# Mutating a nanobody against the 14 kDa phosphohistidine phosphatase

The target was an animal 14 kDa phosphohistidine phosphatase, an enzyme that removes phosphate from histidine side chains.

Target sequence: MANSAEVDDKNYHILNSFTDVDIDESGTFKYILIKLTDRRSSSSKFIVRGYSWASYHADILDRLTASFEAASLTVECVGGGRIRRNENEILVYGYSTGFGRADHTITAERLRKAFPTLKISYSNDGY

Starting nanobody: QVQLQESGGGLVQAGGSLRLSCAASGNISRIDFMGWYRQAPGKEREFVAAIIGESYTAYADSVKGRFTISRDNAKNTVYLQMNSLKPEDTAVYYCASTAGIYWGQGTQVTVSS

The predicted pose of the binder on its target:
């Protein structure tokens, strides 16, 4: 079928239409690691979202969920933590009381791709 | 940072039409989502419609067939054409980008019976 590849390209475009990383430019703030799954293709990816306006990790998920579901994506928070960012470095650490500790190695890998000139590190110890 | 500016709200009779506009500025190279939400008095904000990526469109069930979202990429502007309006469409309509991270100030739509 000649059109099957074009359908897969459309499904691929939707998941890739959401940036892998969106975080504040500086400060110390909560973050969550999200697994997005395309309901039609079952393809998935992890994305990182972190913002100083979030009083709780759940606030981030709550703001995002309707938009992702409208795109026919399943949204799963797979943990959280904190990010400390300045102009030279990003440290990923901590955990979410409600969602648990994210796998910070996944988050760090996404951050290294997004910010190749910054020093990216993580800690699983308390904070 | 993305700045969003809505326009086009107003008062209209049931069965009528309105067209909302949302102009985006700032760091628009990160646009992955532009869409509309609405909030009626005493209710939670709800999703209305969005353009996602290049051309994917999504609509809430309550507005399918009546509302159409479109984009003018040259102007970085998204439009919501609202036809066959009902009193229950009365709300403040908010433009949002980046899957709901950045928001405009809102524009009032009032549909009289």
């Amino acid at each position: 079928m000649a059109n099957s590849a074009e359908v897969d390209d459309k499904n691929y475009h939707i998941l890739n239409s959401f940036t892998d990383v969106d975080i504040d430019e500086s400060g110390t703030f909560k973050y969550i690691l999200i697994k997005l799954t395309d309901r039609r293709s079952s393809s998935s990816k992890f994305i990182v979202r972190g913002y100083s306006w979030a009083s709780y990790h759940a606030d981030i998920l709550d703001r995002l969920t309707a938009s992702f579901e409208a795109a026919s994506l399943t949204v799963e928070c797979v943990g959280g933590g904190r990010i400390r960012r300045n102009e030279n470095e990003i440290l990923v650490y901590g955990y979410s009381t409600g969602f648990g500790r994210a796998d910070h190695t996944i988050t760090a890998e996404r951050l290294r791709k997004a910010f190749p000139t910054l020093k990216i590190s993580y800690s699983n110890d308390g904070y | 940072q993305v700045q969003l500016q809505e326009s086009g709200g107003g008062l209209v009779q049931a069965g009528g039409s309105l067209r909302l506009s949302c102009a985006a500025s700032g760091n628009i190279s990160r646009i992955d989502f532009m869409g509309w939400y609405r909030q009626a008095p005493g209710k939670e904000r709800e999703f209305v419609a969005a353009i996602i990526g290049e051309s994917y469109t999504a609509y809430a069930d309550s507005v399918k067939g009546r509302f159409t979202i479109s984009r003018d990429n040259a102007k970085n502007t998204v439009y919501l054409q609202m036809n066959s309006l009902k009193p229950e469409d009365t709300a403040v309509y908010y433009c949002a980008s980046t899957a709901g991270i950045y928001w405009g100030q809102g524009t009032q739509v009032t549909v009289s019976s």

The site centred on two helical stretches of the target, one carrying I14 and S17, the other running from R63 to A71. Together with F18, Y51 and W53 they offered a largely nonpolar surface, with the charged D22 and R49 nearby. Nothing here was measured: every structure and every outcome is a prediction.

Nanobody residues are numbered sequentially along the chain. At the start, its F33, F47, I52, Y56, A99 and I101 covered the nonpolar surface, while R30, D32 and Y37 made polar contacts. Each round mutated the best nanobody so far, called the parent, and was compared with it.

## Round 1: R30→T/T98→N

R30→T/T98→N gave a predicted gain. In CDR1, R30 had formed a salt bridge with target D22, whereas threonine made no lasting contact. In CDR3, T98 had only grazed target D22 and L64, but asparagine hydrogen-bonded to D22. The carboxylate thus changed partners, suggesting that a neutral donor can serve it. Neither mutation could be credited alone, and both entered the parent.

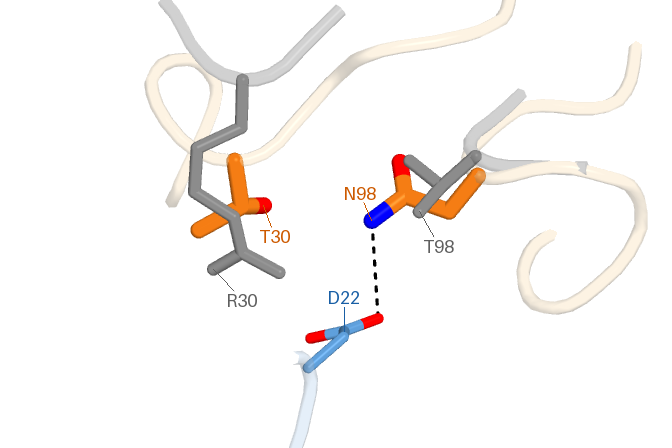
T98→N and R30→T near target D22, with old side chains in gray, new ones in orange and target residues in blue. Here and below, any dashes link polar atoms that lie close in one sampled model; some don't hold up in repeat predictions, and the text doesn't count them.

## Round 2: D32→N/N98→Y

With D32→N/N98→Y, predicted affinity was much lower. In the parent, D32 of CDR1 lay against target F18, hydrogen-bonded to the T19 backbone and formed a salt bridge with R49. Asparagine lacks the charge for that bridge, and tyrosine may have been too long to replace N98 beside target D22. The variant could not be placed reliably, so these remain inferences.

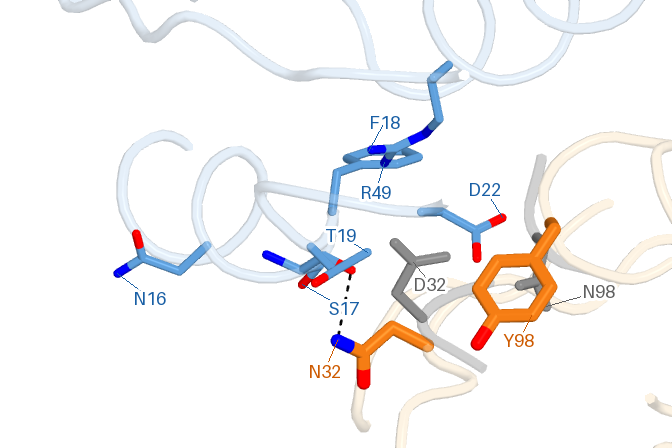
D32→N and N98→Y with target F18, T19, D22 and R49.

## Round 3: S55→Q/G100→Y

The S55→Q/G100→Y variant badly underperformed in silico. S55 in CDR2 had no persistent contact, while G100 in CDR3 skimmed target R63 and S67. No dependable complex emerged. An aromatic ring may not fit where glycine passed so close to the helix, although the glutamine could have contributed.

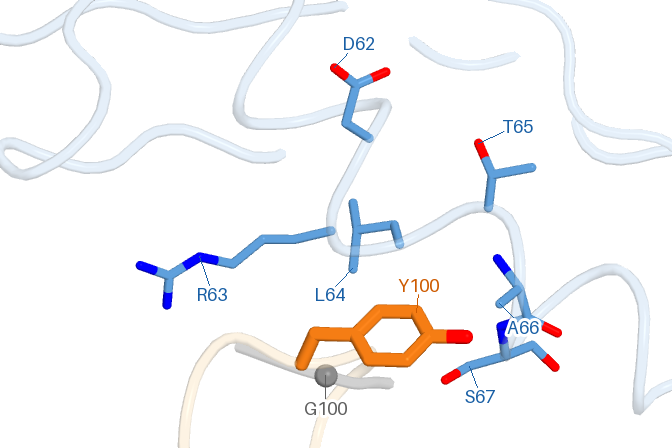
G100→Y beside target R63, A66 and S67, with the variant overlaid on the parent's pose.

## Round 4: D32→S/G53→T

D32→S/G53→T brought a large predicted loss, and the binding mode became uncertain. Serine has neither the charge nor the reach of aspartate for pairing with target R49. Threonine put a branched side chain into CDR2 where glycine had just brushed target S17. Either could have been responsible.

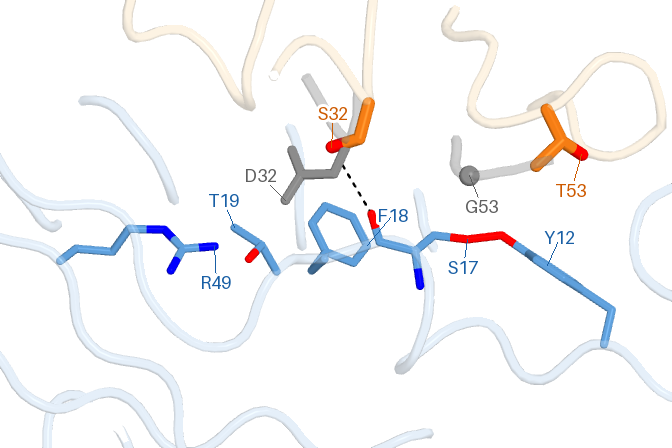
D32→S and G53→T near target S17, F18, T19 and R49.

## Round 5: I52→W/N98→D

I52→W/N98→D was expected to make a far weaker binder. I52 of CDR2 had nestled among target I14, F18 and A71, a space probably too tight for an indole. Aspartate at 98 replaced a hydrogen-bond donor to target D22 with a like charge. With no credible pose, crowding and repulsion could not be told apart.

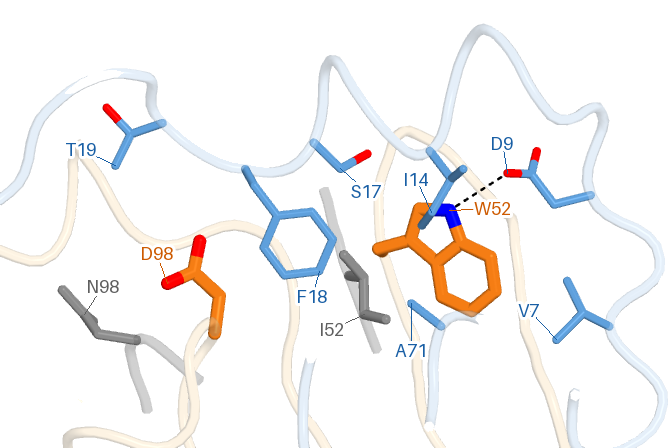
I52→W and N98→D, with target residues including I14, F18 and A71.

## Round 6: I52→V

On its own, I52→V sharply lowered predicted affinity. Valine is only one carbon smaller, yet the nanobody no longer settled into a convincing position. This parent seemed to depend on the full reach of isoleucine across target I14, F18 and A71.

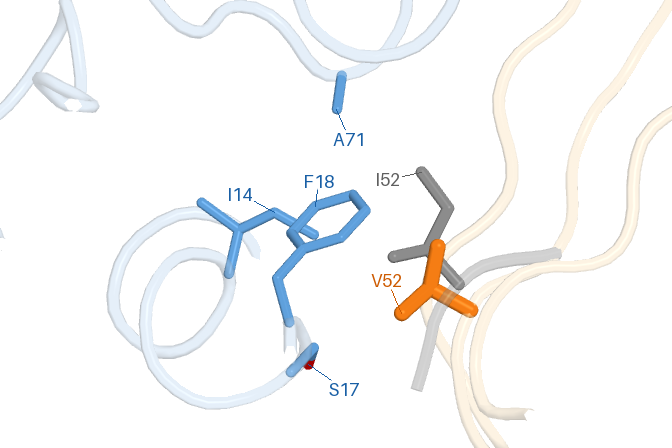
I52→V among target I14, S17, F18 and A71, with the variant overlaid on the parent's pose.

## Round 7: A58→I

A58→I produced a large predicted gain. In CDR2, alanine had scarcely reached target A70, but isoleucine lay against both A70 and A71. The pose shifted, and the nanobody's framework Y37 picked up contact with target A66. Alanines leave a helix face open to a larger hydrophobic partner, which probably explains the benefit. This variant became the parent.

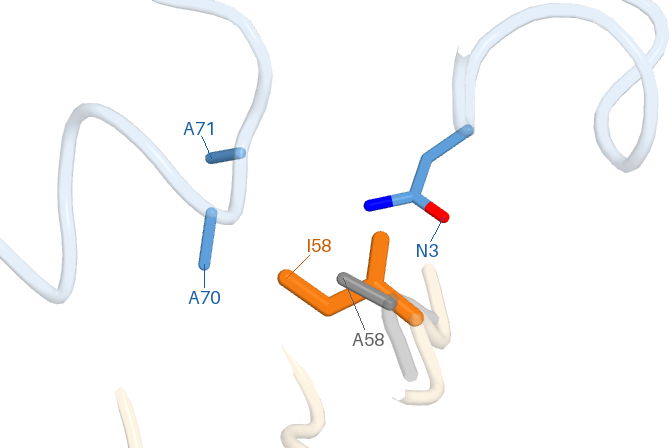
A58→I beside target A70 and A71.

## Round 8: D32→V/A99→M

D32→V/A99→M fell far short of the new parent in silico, leaving no trustworthy pose. Valine could offer neither a side-chain hydrogen bond to target T19 nor a charge to R49. In CDR3, A99 had touched target F68 while its backbone hydrogen-bonded to S67, an approach so close that methionine may have had no room.

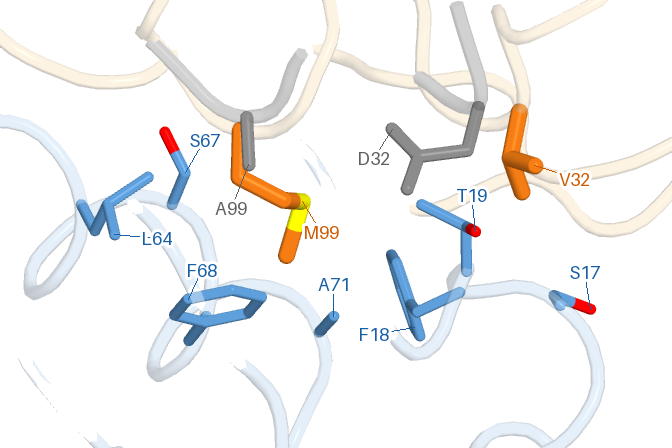
A99→M and D32→V near target F18, T19, S67 and F68.

## Round 9: I58→V/N98→S

Predicted affinity dropped steeply with I58→V/N98→S. Valine kept only a glancing contact with target A70, and the nanobody's Y37 lost target A66, essentially undoing the packing gained in round 7. Serine gave up the hydrogen bond to target D22 and merely brushed L64. Both side chains looked too short, though their separate costs were unknown.

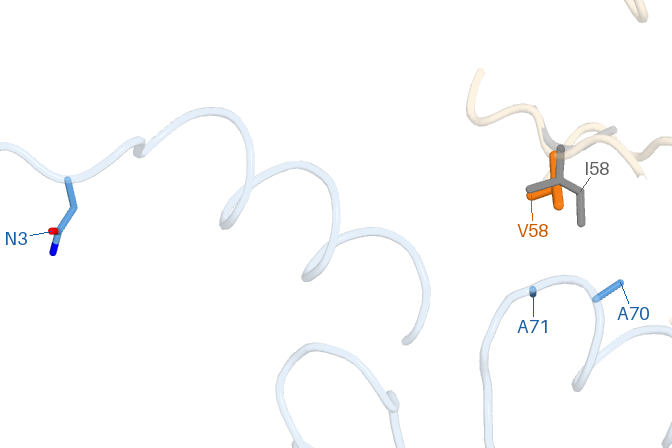
I58→V next to target A70 and A71.

## Round 10: F33→L/A99→V

A heavy predicted loss followed F33→L/A99→V, and the complex was poorly defined. F33 in CDR1 had spanned target F18 and S67, which leucine, without the flat ring, might cover less well. Valine at 99, like methionine earlier, added bulk beside target S67 and F68, but again a second mutation clouded the interpretation.

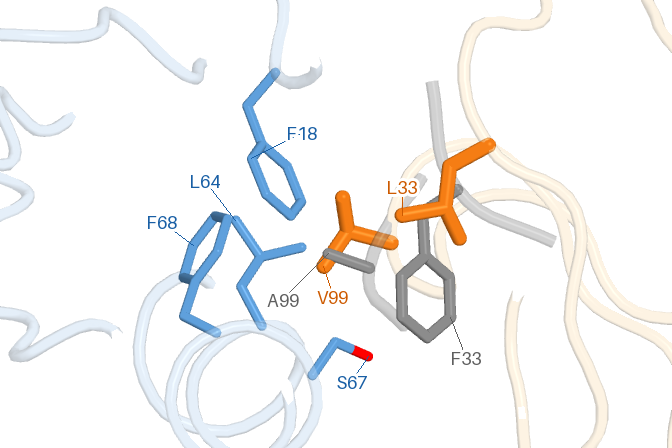
A99→V and F33→L with target F18, L64, S67 and F68.

## Round 11: G53→Q/G100→Q

The G53→Q/G100→Q variant was expected to be a much weaker binder. Both glycines had lain at the target surface, G53 by S17 and G100 by R63 and S67. No reliable placement was found with the glutamines, which may have crowded the interface or restricted loop conformations that glycine allows.

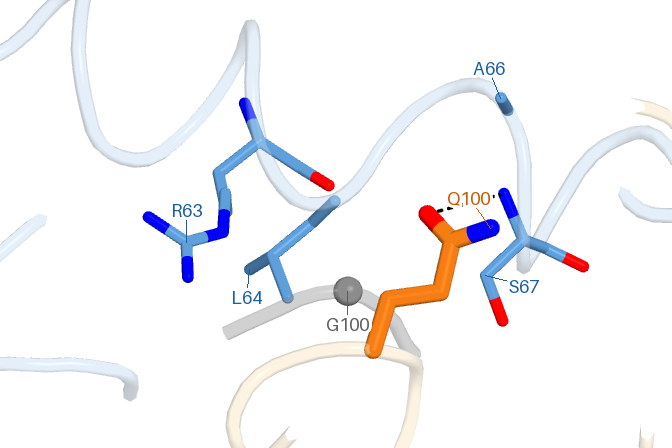
G100→Q beside target R63, L64, A66 and S67.

## Round 12: I58→P/I101→D

I58→P/I101→D underperformed by a wide margin in silico and gave no clear binding mode. I101 in CDR3 had rested against target Y51, W53 and L64, with a backbone hydrogen bond to R63. Burying a carboxylate in that hydrophobic patch should be costly. Proline, meanwhile, removed the isoleucine covering target A70 and A71 and may have distorted the nanobody's backbone.

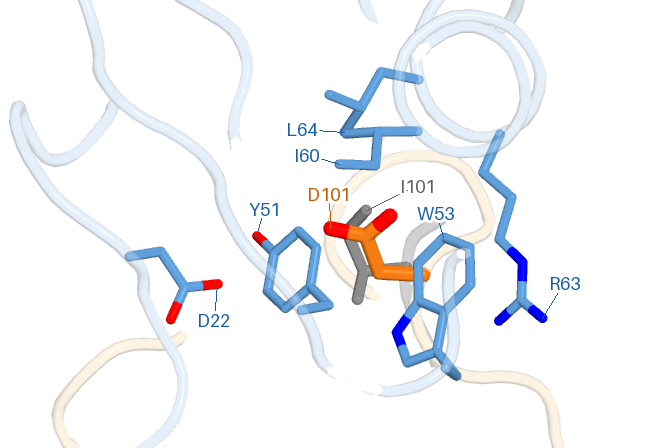
I101→D near target Y51, W53 and L64, with the variant overlaid on the parent's pose.

## Round 13: I52→V

Tried on the current parent, I52→V left predicted affinity about the same. Valine kept the contacts that isoleucine now made with target I14, S17 and F18. The only difference from round 6 was A58→I, after which I58 covered target A71 in place of I52. That extra support plausibly made the shorter side chain tolerable. The parent retained I52.

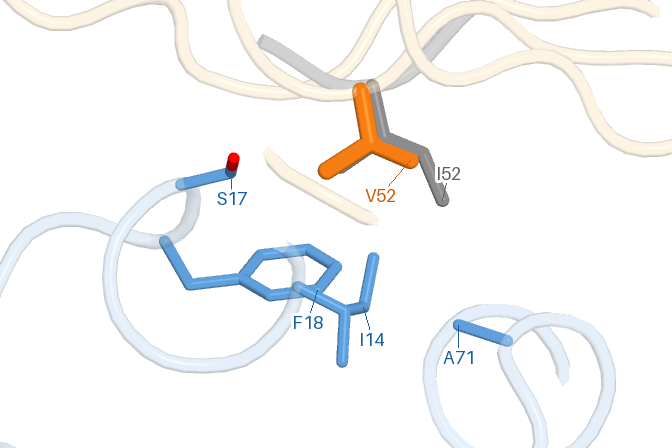
I52→V with target I14, S17, F18 and A71.

## Round 14: G53→L

G53→L caused a large predicted loss. Leucine made fuller contact with target S17 than glycine had, but the nanobody lost its hydrogen bond from N27 to target E25, the salt bridge from D32 to target R49, and the contact of Y37 with target A66. The bulk apparently disturbed the seating of the whole nanobody, consistent with the threonine and glutamine variants at this position.

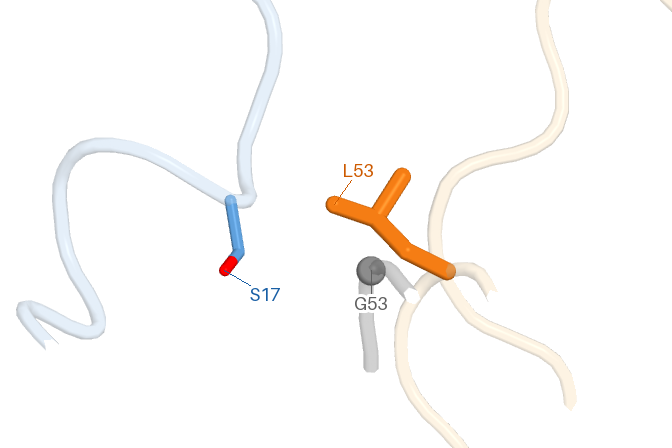
G53→L against target S17.

## Round 15: Y56→R/I58→Y

For Y56→R/I58→Y, predicted affinity was far lower and the pose was unresolved. Y56 in CDR2 had lain against target V7 and I14, nonpolar partners less suited to a charged arginine. Tyrosine at 58 may have overfilled the space above target A70 and A71, though neither mutation was tested alone.

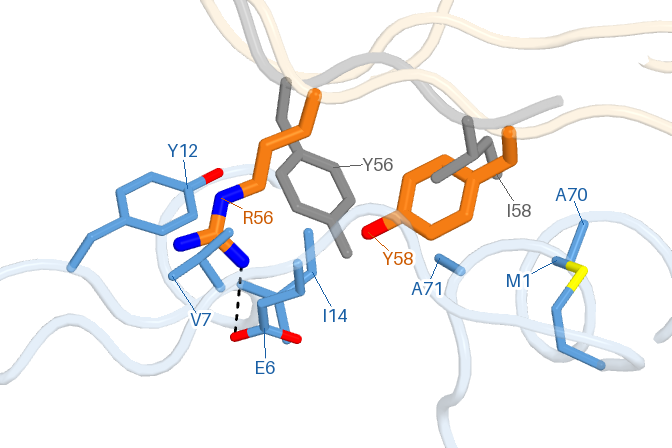
I58→Y and Y56→R near target V7, I14, A70 and A71.

## Round 16: D32→M

The single mutation D32→M was expected to give a substantially weaker binder. Methionine leaned on target S17, abandoning the aspartate's contacts with F18, the T19 backbone and R49. The nanobody's N27 and Y37 also lost target E25 and A66, respectively. This isolated the importance of position 32 and suggested, in line with the earlier substitutions there, that the carboxylate helps hold the pose.

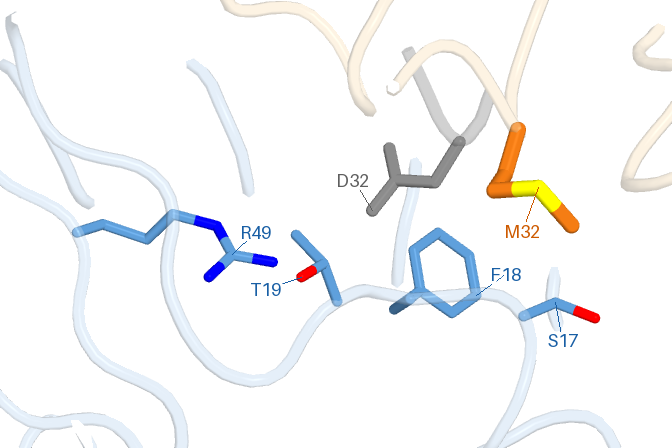
D32→M with target S17, F18, T19 and R49.

## Round 17: I28→T/T57→I

I28→T/T57→I outperformed the parent in silico. Position 28 in CDR1 made no sustained target contact before or after, and position 57 in CDR2 went from none to a light touch on target A5. These contacts do not explain the gain or show which mutation mattered. Both were kept.

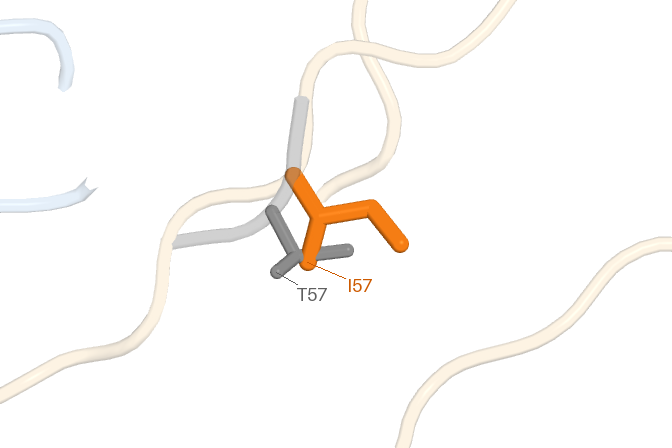
T57→I, with no target residue close enough to be drawn.

## What the predictions favor against this target

The best design came from round 17 and carried I28→T/R30→T/T57→I/A58→I/T98→N. It was expected to be a much stronger binder than the starting nanobody, and its interface was modelled with confidence.

Final nanobody: QVQLQESGGGLVQAGGSLRLSCAASGNTSTIDFMGWYRQAPGKEREFVAAIIGESYIIYADSVKGRFTISRDNAKNTVYLQMNSLKPEDTAVYYCASNAGIYWGQGTQVTVSS

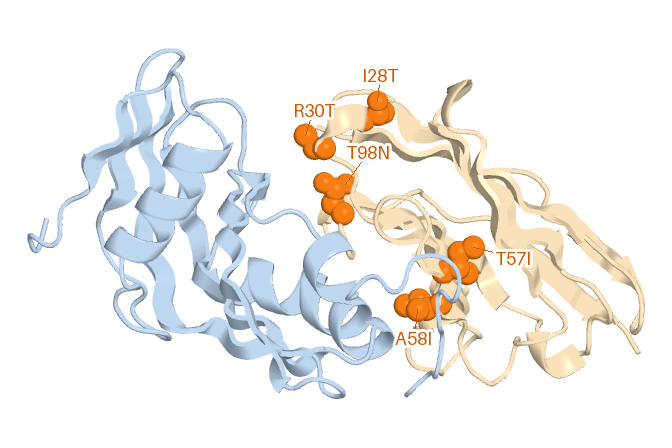
The final complex, with the target in pale blue, the nanobody in pale orange and side chains that differ from the start as orange spheres.

The predictions favored a closely fitted hydrophobic core. The clearest gain came from isoleucine at nanobody position 58, over target A70 and A71. Position 52 needed a branched aliphatic residue against target I14 and F18, with valine sufficing only once I58 was present. I101 met target Y51, W53 and L64. Aromatic residues completed the cover: F33 against target F18 and S67, Y37 against A66 with hydrogen bonds to S67, F47 against A70, and Y56 against I14 with a hydrogen bond to R40.

Around that core, the models favored aspartate at nanobody position 32, engaging target R49 and the T19 backbone, with N98 bonded to target D22 and N27 to target E25. Where the loops ran closest to the target, they favored the small G53, A99 and G100.

The changes most clearly disfavored were losing the aspartate at 32 and adding bulk at 53. Larger residues at 99 or 100, large aromatics at 52 or 58, and acids at 98 or 101 also looked best avoided, although that evidence came only from paired mutations.